The target is an HTH araC/xylS-type domain-containing protein from an Acidobacteriota bacterium.

Target sequence: MLWSSRPINTKAFDYYPSLRKVREHFEISYAEPLSLAAAAAIASLEAKHFSKVFRKKVGIGFKEWMDVVRIGKAMDAIQAEYQSLSDIAFAVGFQDLRTFQRAFKEHAHMRPREYRREIMIHLDNPQVV

Starting minibinder sequence: DKELEELIKEAESSGLYKGNIKRAIKYLKRKAEKKGKSAEEAKKEIIKFLKKWLKRIKEDAKQ

Modelled complex:
């Protein structure tokens, strides 16, 4: 899998109704599988065209973007209340913990356990002695 | 603000998705409020968190 560090152009979803429909769908249904073909159908585009337009306008590939969305939802779950990382991975649409941990590290530059520790520590560290 | 705004811009330009940065900031603000911390105390904790996050991004780039 190729790494991507390019910024995501979120304004593309404002300018292109076809891409906006896909984002609106996936922001609700992020835990469910979504094939390239199904996403292209939502956009009312042919699959090859959808894939090219998505990458060109958004700045990353459609599958990578889905991981970005799911990682954001995982951050929400980590911040809400304690759940095992395995439960979080499945709740946000990953099929196994290892794949989730790899995607989380790729997009957040921290492991999920590390992110949880860091975000909890900053507000719960005692100012003692 | 300028330090917080600059850190947010740096994090985004370093590859973090802006929505994920906002998620962390919103959470830290809400938790600070529940703990009775002032707005200035909350801002200091957010800056500390973002600096640590940026440090990890930079260390990944060296690898």
């Amino acid at each position: 899998m190729l790494w991507s560090s390019r910024p995501i152009n979120t304004k593309a979803f404002d300018y292109y109704p076809s891409l906006r429909k896909v984002r609106e769908h996936f922001e609700i249904s992020y835990a469910e599988p979504l094939s390239l073909a199904a996403a292209a159908a939502i956009a009312s585009l042919e699959a090859k065209h959808f894939s090219k337009v998505f990458r060109k306008k958004v700045g990353i590939g459609f599958k990578e973007w889905m991981d970005v969305v799911r990682i954001g939802k995982a951050m929400d779950a980590i911040q809400a209340e304690y759940q095992s990382l395995s439960d979080i991975a499945f709740a946000v649409g990953f099929q196994d913990l290892r794949t989730f941990q790899r995607a989380f590290k790729e997009h957040a530059h921290m492991r999920p356990r590390e992110y949880r520790r860091e975000i909890m520590i900053h507000l719960d560290n005692p100012q003692v002695v | 603000d300028k330090e917080l705004e600059e850190l947010i811009k740096e994090a985004e330009s370093s590859g973090l998705y802006k929505g994920n940065i906002k998620r962390a900031i919103k959470y830290l603000k809400r938790k600070a409020e529940k703990k009775g911390k002032s707005a200035e105390e909350a801002k200091k904790e957010i800056i500390k968190f973002l600096k640590k996050w940026l440090k990890r991004i930079k260390e990944d780039a060296k690898q």

Nothing described here was measured; all structures and all effects on binding are computed predictions.

## Variant 1: L28V+F49L

L28V+F49L was predicted to weaken binding. In the starting binder, L28 in helix 2 lay against target I119 and L123, while F49 in helix 3 covered target Y115, E118, I119 and H122. The variant could not be placed on the target with confidence. Shrinking both side chains may have left the space around I119 underfilled, although neither mutation was tested alone. The starting design remained the parent, the best design so far.

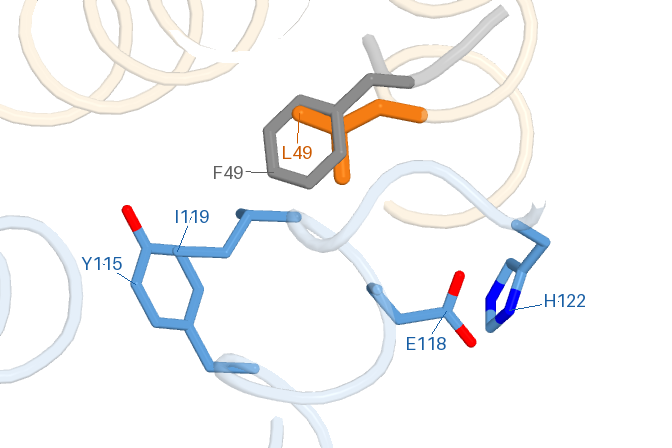
F49L beside target Y115, E118, I119 and H122, with the old side chain gray, the new one orange and target residues blue. Dashes in these pictures mark polar contacts in a single prediction; only those that persist from model to model count as bonds in the text.

## Variant 2: Y27F

After Y27F, the binder was predicted to hold the target more tightly than the parent did. Y27, in helix 2, had rested against target Q79 and I119. Phenylalanine kept these contacts and added target M120. Removing the hydroxyl may have suited this partly nonpolar surface, since the tyrosine had made no hydrogen bond to the target. Y27F was carried forward.

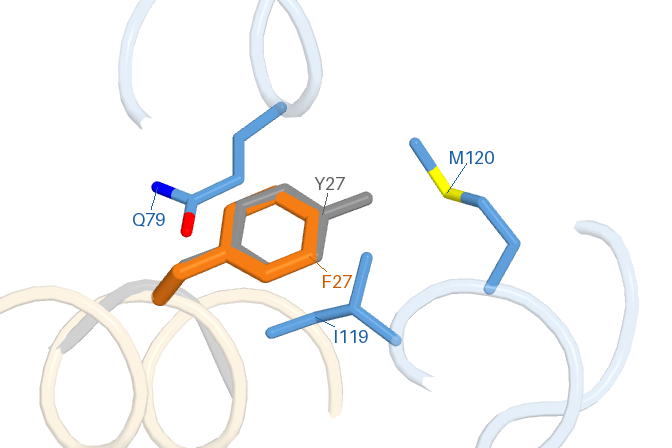
Y27F with target Q79, I119 and M120.

## Variant 3: K37L+K48R

The K37L+K48R mutant looked like an improvement in the predictions. Binder K37, in a loop, had lacked a stable contact, whereas leucine reached target I121 and N125. In helix 3, K48 had only grazed target H122; arginine lay against it, formed a salt bridge with target E118 and hydrogen-bonded to the backbone of E118 and M120.

The binder also shifted, bringing its K31, K35 and E45 against I121, while F27 lost M120. Either mutation, or the shift, could have supplied the gain. Both mutations were kept.

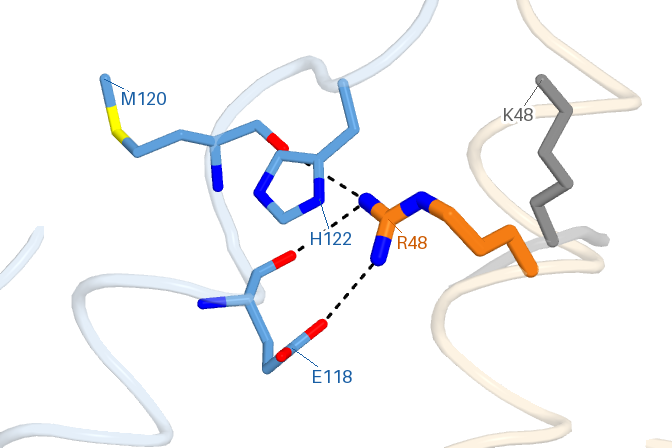
K48R with target E118, M120 and H122.

## Variant 4: A32V

With A32V in place, the modelled binder underperformed the parent. A32, in helix 2, had lightly brushed target I121. Valine made no lasting contact, and binder E45 lost a hydrogen bond to the backbone of target L123. A side chain branched at its β carbon may have fitted poorly in this part of the helix. Alanine was retained.

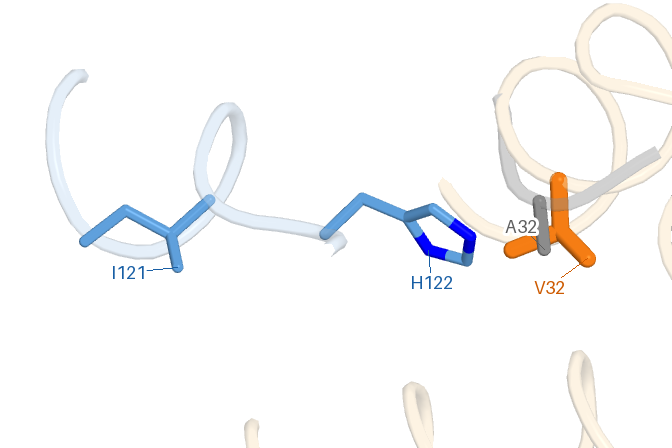
A32V near target I121 and H122.

## Variant 5: K31D

The K31D variant was expected to bind more avidly than the parent. K31, in helix 2, had simply leaned on target I121. Aspartate kept that contact and added a hydrogen bond to the I121 backbone, as did binder K35. Binder L28 also reached I121 and F27 regained target M120, although E45 lost its hold on target H122 and L123. A short hydrogen-bond acceptor probably helped seat helix 2 against this target loop. K31D joined the parent.

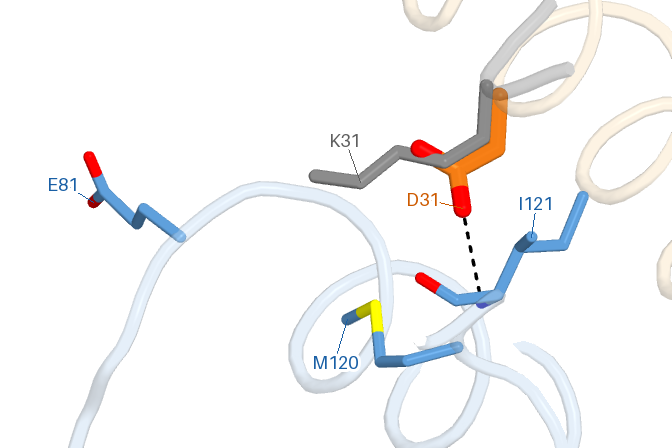
K31D with target E81, M120 and I121.

## Variant 6: N20Y

N20Y merited a look because it improved predicted binding. N20, early in helix 2, had touched only target M75. The tyrosine ring spread across target V68, I71, G72, M75 and H107, and the residue hydrogen-bonded to the V68 backbone. Binder W53 gained contact with M75 as well. Tyrosine plausibly suited this site by covering a broad, largely nonpolar patch while supplying a polar tip. The mutation was carried forward.

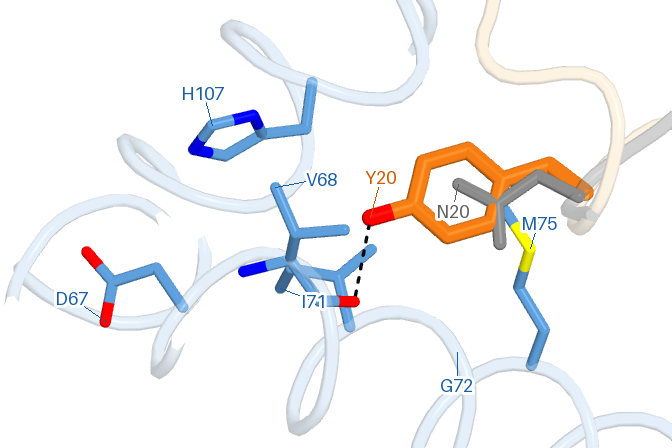
N20Y with target D67, V68, I71, G72, M75 and H107.

## Variant 7: A24S

A24S had no appreciable effect on predicted binding. A24, in helix 2, had made only glancing contact with target Q79, Y115 and I119. Serine formed a hydrogen bond to Y115, but the cost of taking its hydroxyl out of water may have cancelled the benefit. The parent was unchanged.

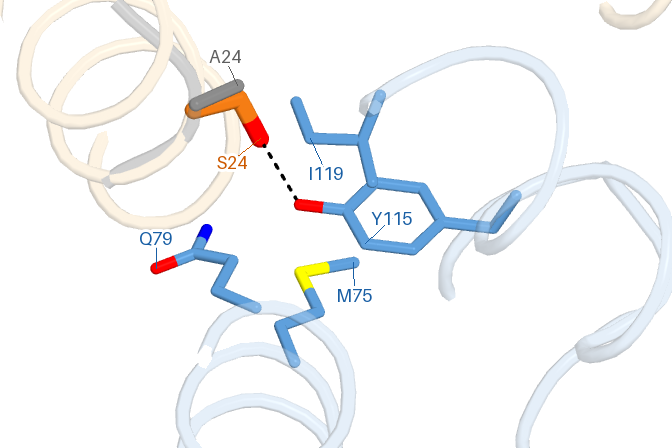
A24S with target M75, Q79, Y115 and I119.

## Variant 8: K35N

After K35N, the modelled binder held on about as tightly as the parent. K35, in helix 2, had touched target I121 and L123 and hydrogen-bonded to the I121 backbone. Asparagine kept only the packing against I121, and binder D31 lost its own bond to that backbone. New contacts from binder L37 to L123 and from E45 to target H122 may have compensated. Lysine was retained.

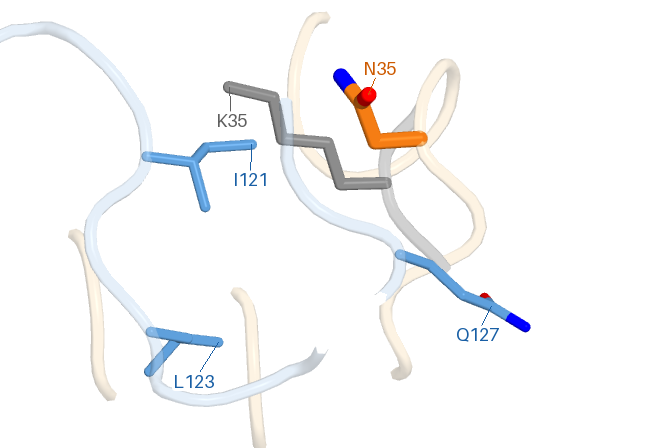
K35N with target I121, L123 and Q127.

## Variant 9: K35L+K51R

The K35L+K51R mutant looked neutral in the predictions. Like asparagine, leucine at binder position 35 stayed against target I121 without the backbone hydrogen bond. Position 51, in helix 3, had no consistent target contact as lysine or arginine. Binder D31 again lost its bond to I121, while R48 gained one to the backbone of target M120. The hydrogen bond from K35 thus appeared dispensable. Neither mutation was kept.

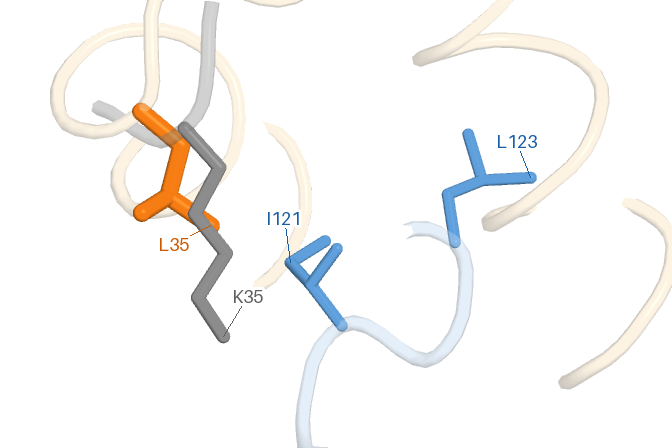
K35L with target I121 and L123.

## Variant 10: L16V+I57A

With L16V+I57A in place, the binder was predicted to outperform the parent. L16, in the loop after helix 1, had rested on target A108. Valine instead lay against target I60, V68 and H107, and its backbone hydrogen-bonded to that of target I8. In helix 3, A57 kept the contact I57 had made with target H109 and added target W3.

Helix 1 also engaged: binder E10 and S14 met W3, and S14 made a backbone hydrogen bond with H109. Binder W53 lost its contact with target Y115 and its hydrogen bond to A108. The smaller side chains may have made room for the target's N-terminal segment, though their contributions were not separated. Both were carried forward.

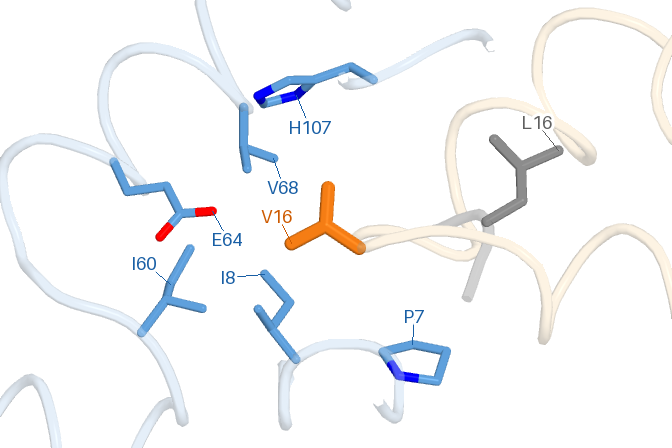
L16V, with the old binder superimposed on the new pose, among target P7, I8, I60, E64, V68 and H107.

## Variant 11: K35W

The K35W variant was expected to bind less avidly than the parent. Tryptophan gave up the lysine's packing and hydrogen bond at target I121 and lay against target V128. The binder shifted, and its distant E10 and S14 lost target W3. Since asparagine and leucine had been tolerated here, the bulk of the indole ring was a likelier cause than the missing charge. K35W was discarded.

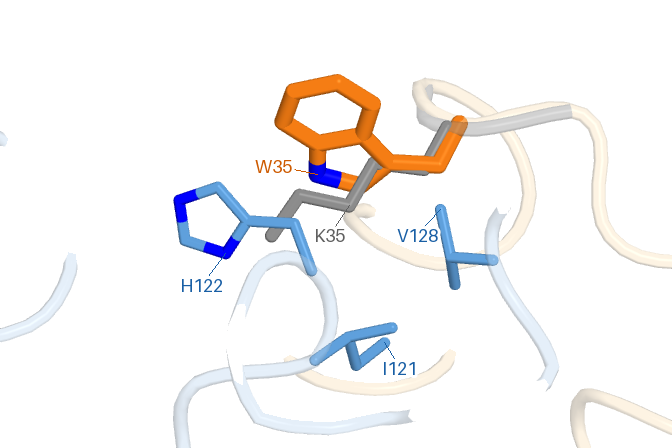
K35W with target I121, H122 and V128.

## Variant 12: Y20R+R48Q

Y20R+R48Q merited a look because it severely impaired predicted binding. Arginine at binder position 20 stayed near target G72 and M75 and formed a salt bridge with target D76, but abandoned target V68, I71 and H107. Glutamine at position 48 lost the salt bridge and backbone hydrogen bond to target E118. Binder V16 and Y17 also came away from target I8. The new ion pair evidently could not offset these losses, which could not be apportioned between the mutations. The parent was retained.

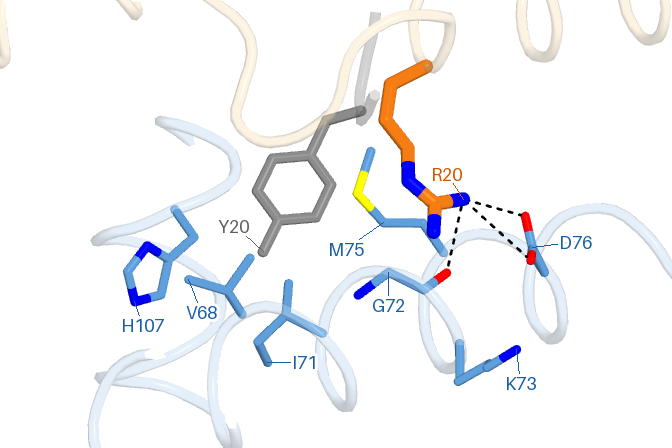
Y20R with target V68, I71, G72, K73, M75, D76 and H107.

## Variant 13: D31S+A61K

D31S+A61K weakened binding in the model. Serine at binder position 31 only skimmed target I121 and lacked the aspartate's backbone hydrogen bond. A61, late in helix 3, had been in slight contact with target M1 and W3; lysine made no stable contact, and binder E10 and S14 lost W3. Variants 8 and 9 had tolerated losing the D31 bond, so disturbance around W3 may have mattered more, though neither mutation was isolated. Both were discarded.

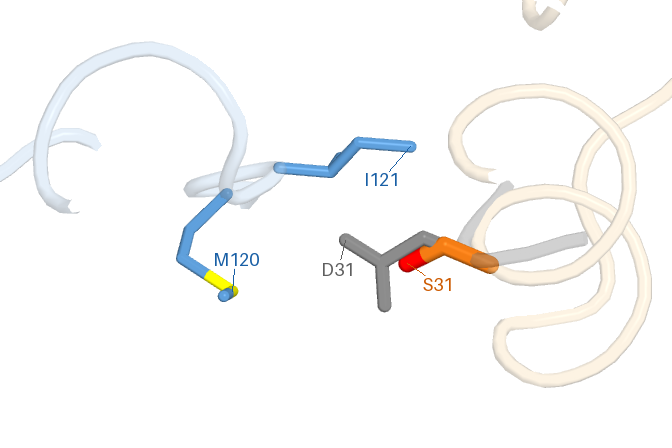
D31S with target M120 and I121.

## Variant 14: K58R

After K58R, the binder was predicted to hold on about as tightly as the parent. This helix 3 residue exchanged a contact with target M1 for one with target W3. Both side chains were long and positively charged, and the trade seemed to be an even one. K58 stayed.

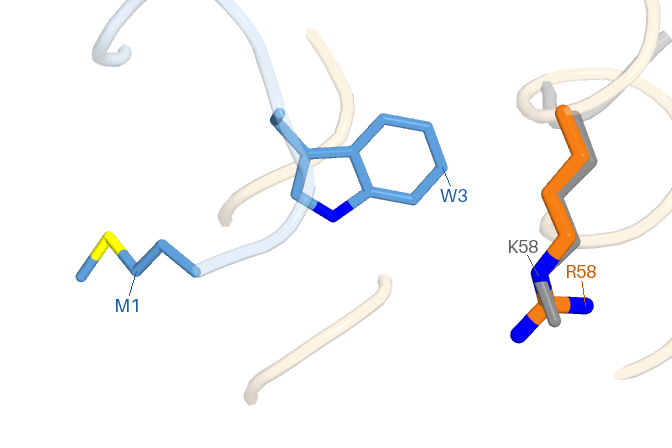
K58R with target M1 and W3.

## Variant 15: F27Y

The F27Y mutant looked equivalent to the parent in the predictions. The restored tyrosine kept target Q79 but left target I119 and M120, and binder L28 lost target I121. Unlike the tyrosine in the starting design, it hydrogen-bonded to target D76, which may have repaid the lost packing. The advantage of phenylalanine in variant 2 therefore seemed to depend on its surroundings. F27 was retained.

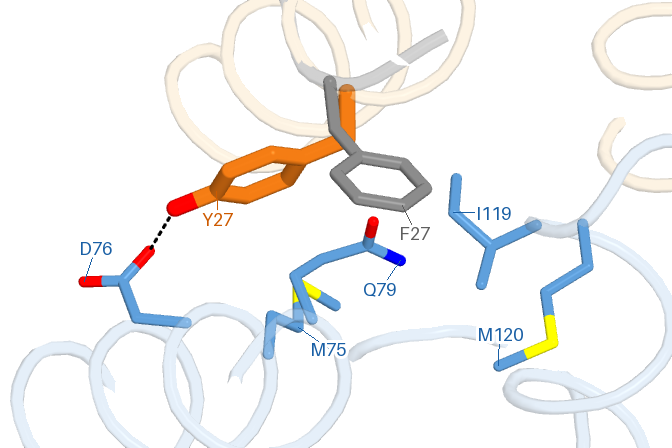
F27Y with target M75, D76, Q79, I119 and M120.

## Variant 16: A24Q+K35I

With A24Q+K35I in place, the modelled binder fell far short of the parent. Glutamine at binder position 24 hydrogen-bonded to target Q79 and Y115, which alanine had scarcely reached. Isoleucine at position 35 kept contact with target I121 but lost the hydrogen bond. Farther away, binder E10 and S14 lost target W3, and S14 lost target H109. Because serine at 24 and leucine at 35 had been tolerated, the larger glutamine may have displaced the binder, though the β-branched isoleucine could also have contributed. Neither was kept.

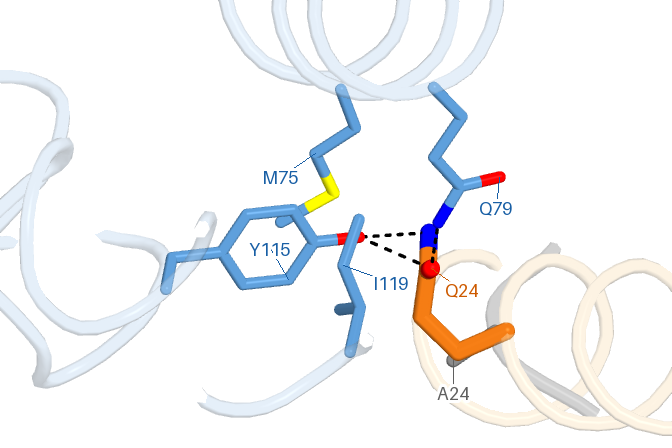
A24Q with target M75, Q79, Y115 and I119.

## Variant 17: D60Q

The D60Q variant was expected to bind about as well as the parent. D60, in helix 3, had formed a salt bridge with target K105 and a hydrogen bond with target H109. Glutamine kept the latter and replaced the salt bridge with a hydrogen bond to the K105 backbone. Although binder V16 lost target V68 and H107, the charge at position 60 seemed unnecessary when polar bonding continued. The parent was unchanged.

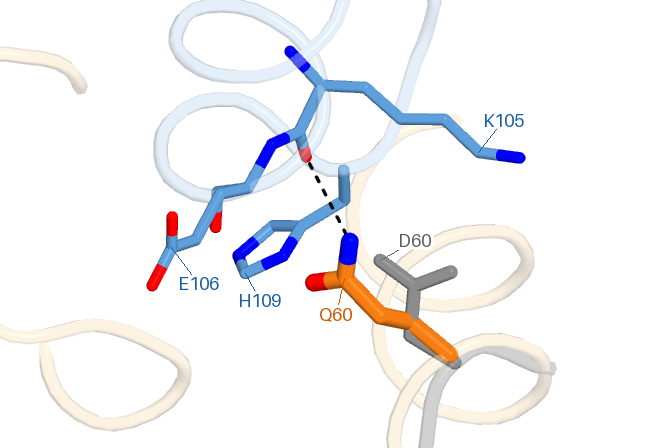
D60Q with target K105, E106 and H109.

## Variant 18: E10Q+L54Y

E10Q+L54Y merited a look because it sharply reduced predicted binding. Binder E10 had hydrogen-bonded to the backbone of target M1, and both E10 and L54, in helix 3, had lain against target W3. Neither replacement kept a stable target contact. Binder S14 also lost W3 and target H109, and V16 lost its backbone pairing with target I8. Either mutation could have dislodged the target's N-terminal segment. Both were discarded.

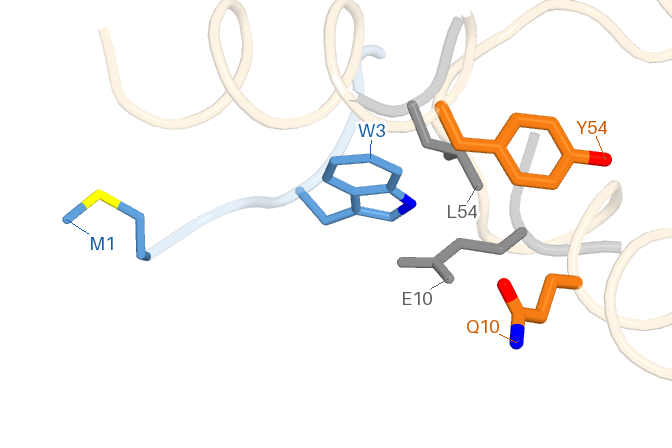
E10Q+L54Y with target M1 and W3.

## Variant 19: E12D

E12D greatly weakened predicted binding. E12, in helix 1, had only brushed target P7, and aspartate made no lasting contact, a change too small to explain the result. However, binder E10 lost target W3, S14 lost its bond to target H109, and V16 lost its pairing with target I8. Aspartate favors helices less than glutamate does and may have unsettled helix 1. E12 was retained.

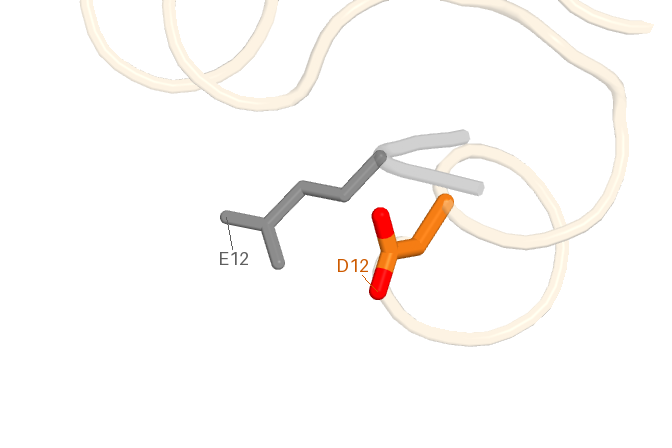
E12D, with no target residue close enough to be drawn.

## The final design and the target's preferences

The best design was variant 10, which carried L16V+N20Y+Y27F+K31D+K37L+K48R+I57A. It was predicted to bind far better than the starting design, and its interface was modelled with confidence.

Final sequence: DKELEELIKEAESSGVYKGYIKRAIKFLKRDAEKKGLSAEEAKKEIIRFLKKWLKRAKEDAKQ

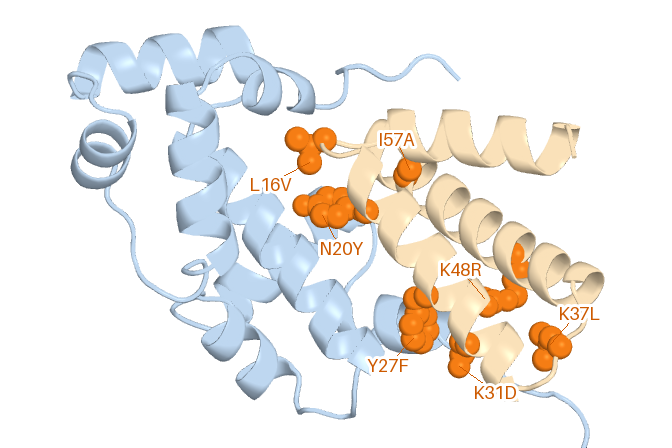
The final complex, with the target pale blue, the binder pale orange and side chains that differ from the start shown as orange spheres.

The predictions favored tyrosine at binder position 20, covering the target patch from V68 to M75 and H107, with binder W53 also meeting M75. Around target I119 and I121, they favored an aromatic ring at 27, the nonpolar L28, L37 and F49, and aspartate at 31. Arginine at 48 complemented target E118, while position 60 accepted either aspartate or glutamine beside target K105 and H109.

At the target's N-terminal segment, the favored arrangement combined the small V16 and A57 with binder E10, S14 and L54 around target W3, and with glutamate at 12. Contacts in this region were lost in each of the variants with the largest predicted declines.

The predictions argued against shrinking 28 and 49 together, valine at 32, tryptophan at 35, aspartate at 12, and the pairs Y20R+R48Q, D31S+A61K, A24Q+K35I and E10Q+L54Y. An added hydrogen bond or salt bridge was not enough in itself; the designs predicted to improve generally made new contacts while keeping the main packing at the interface.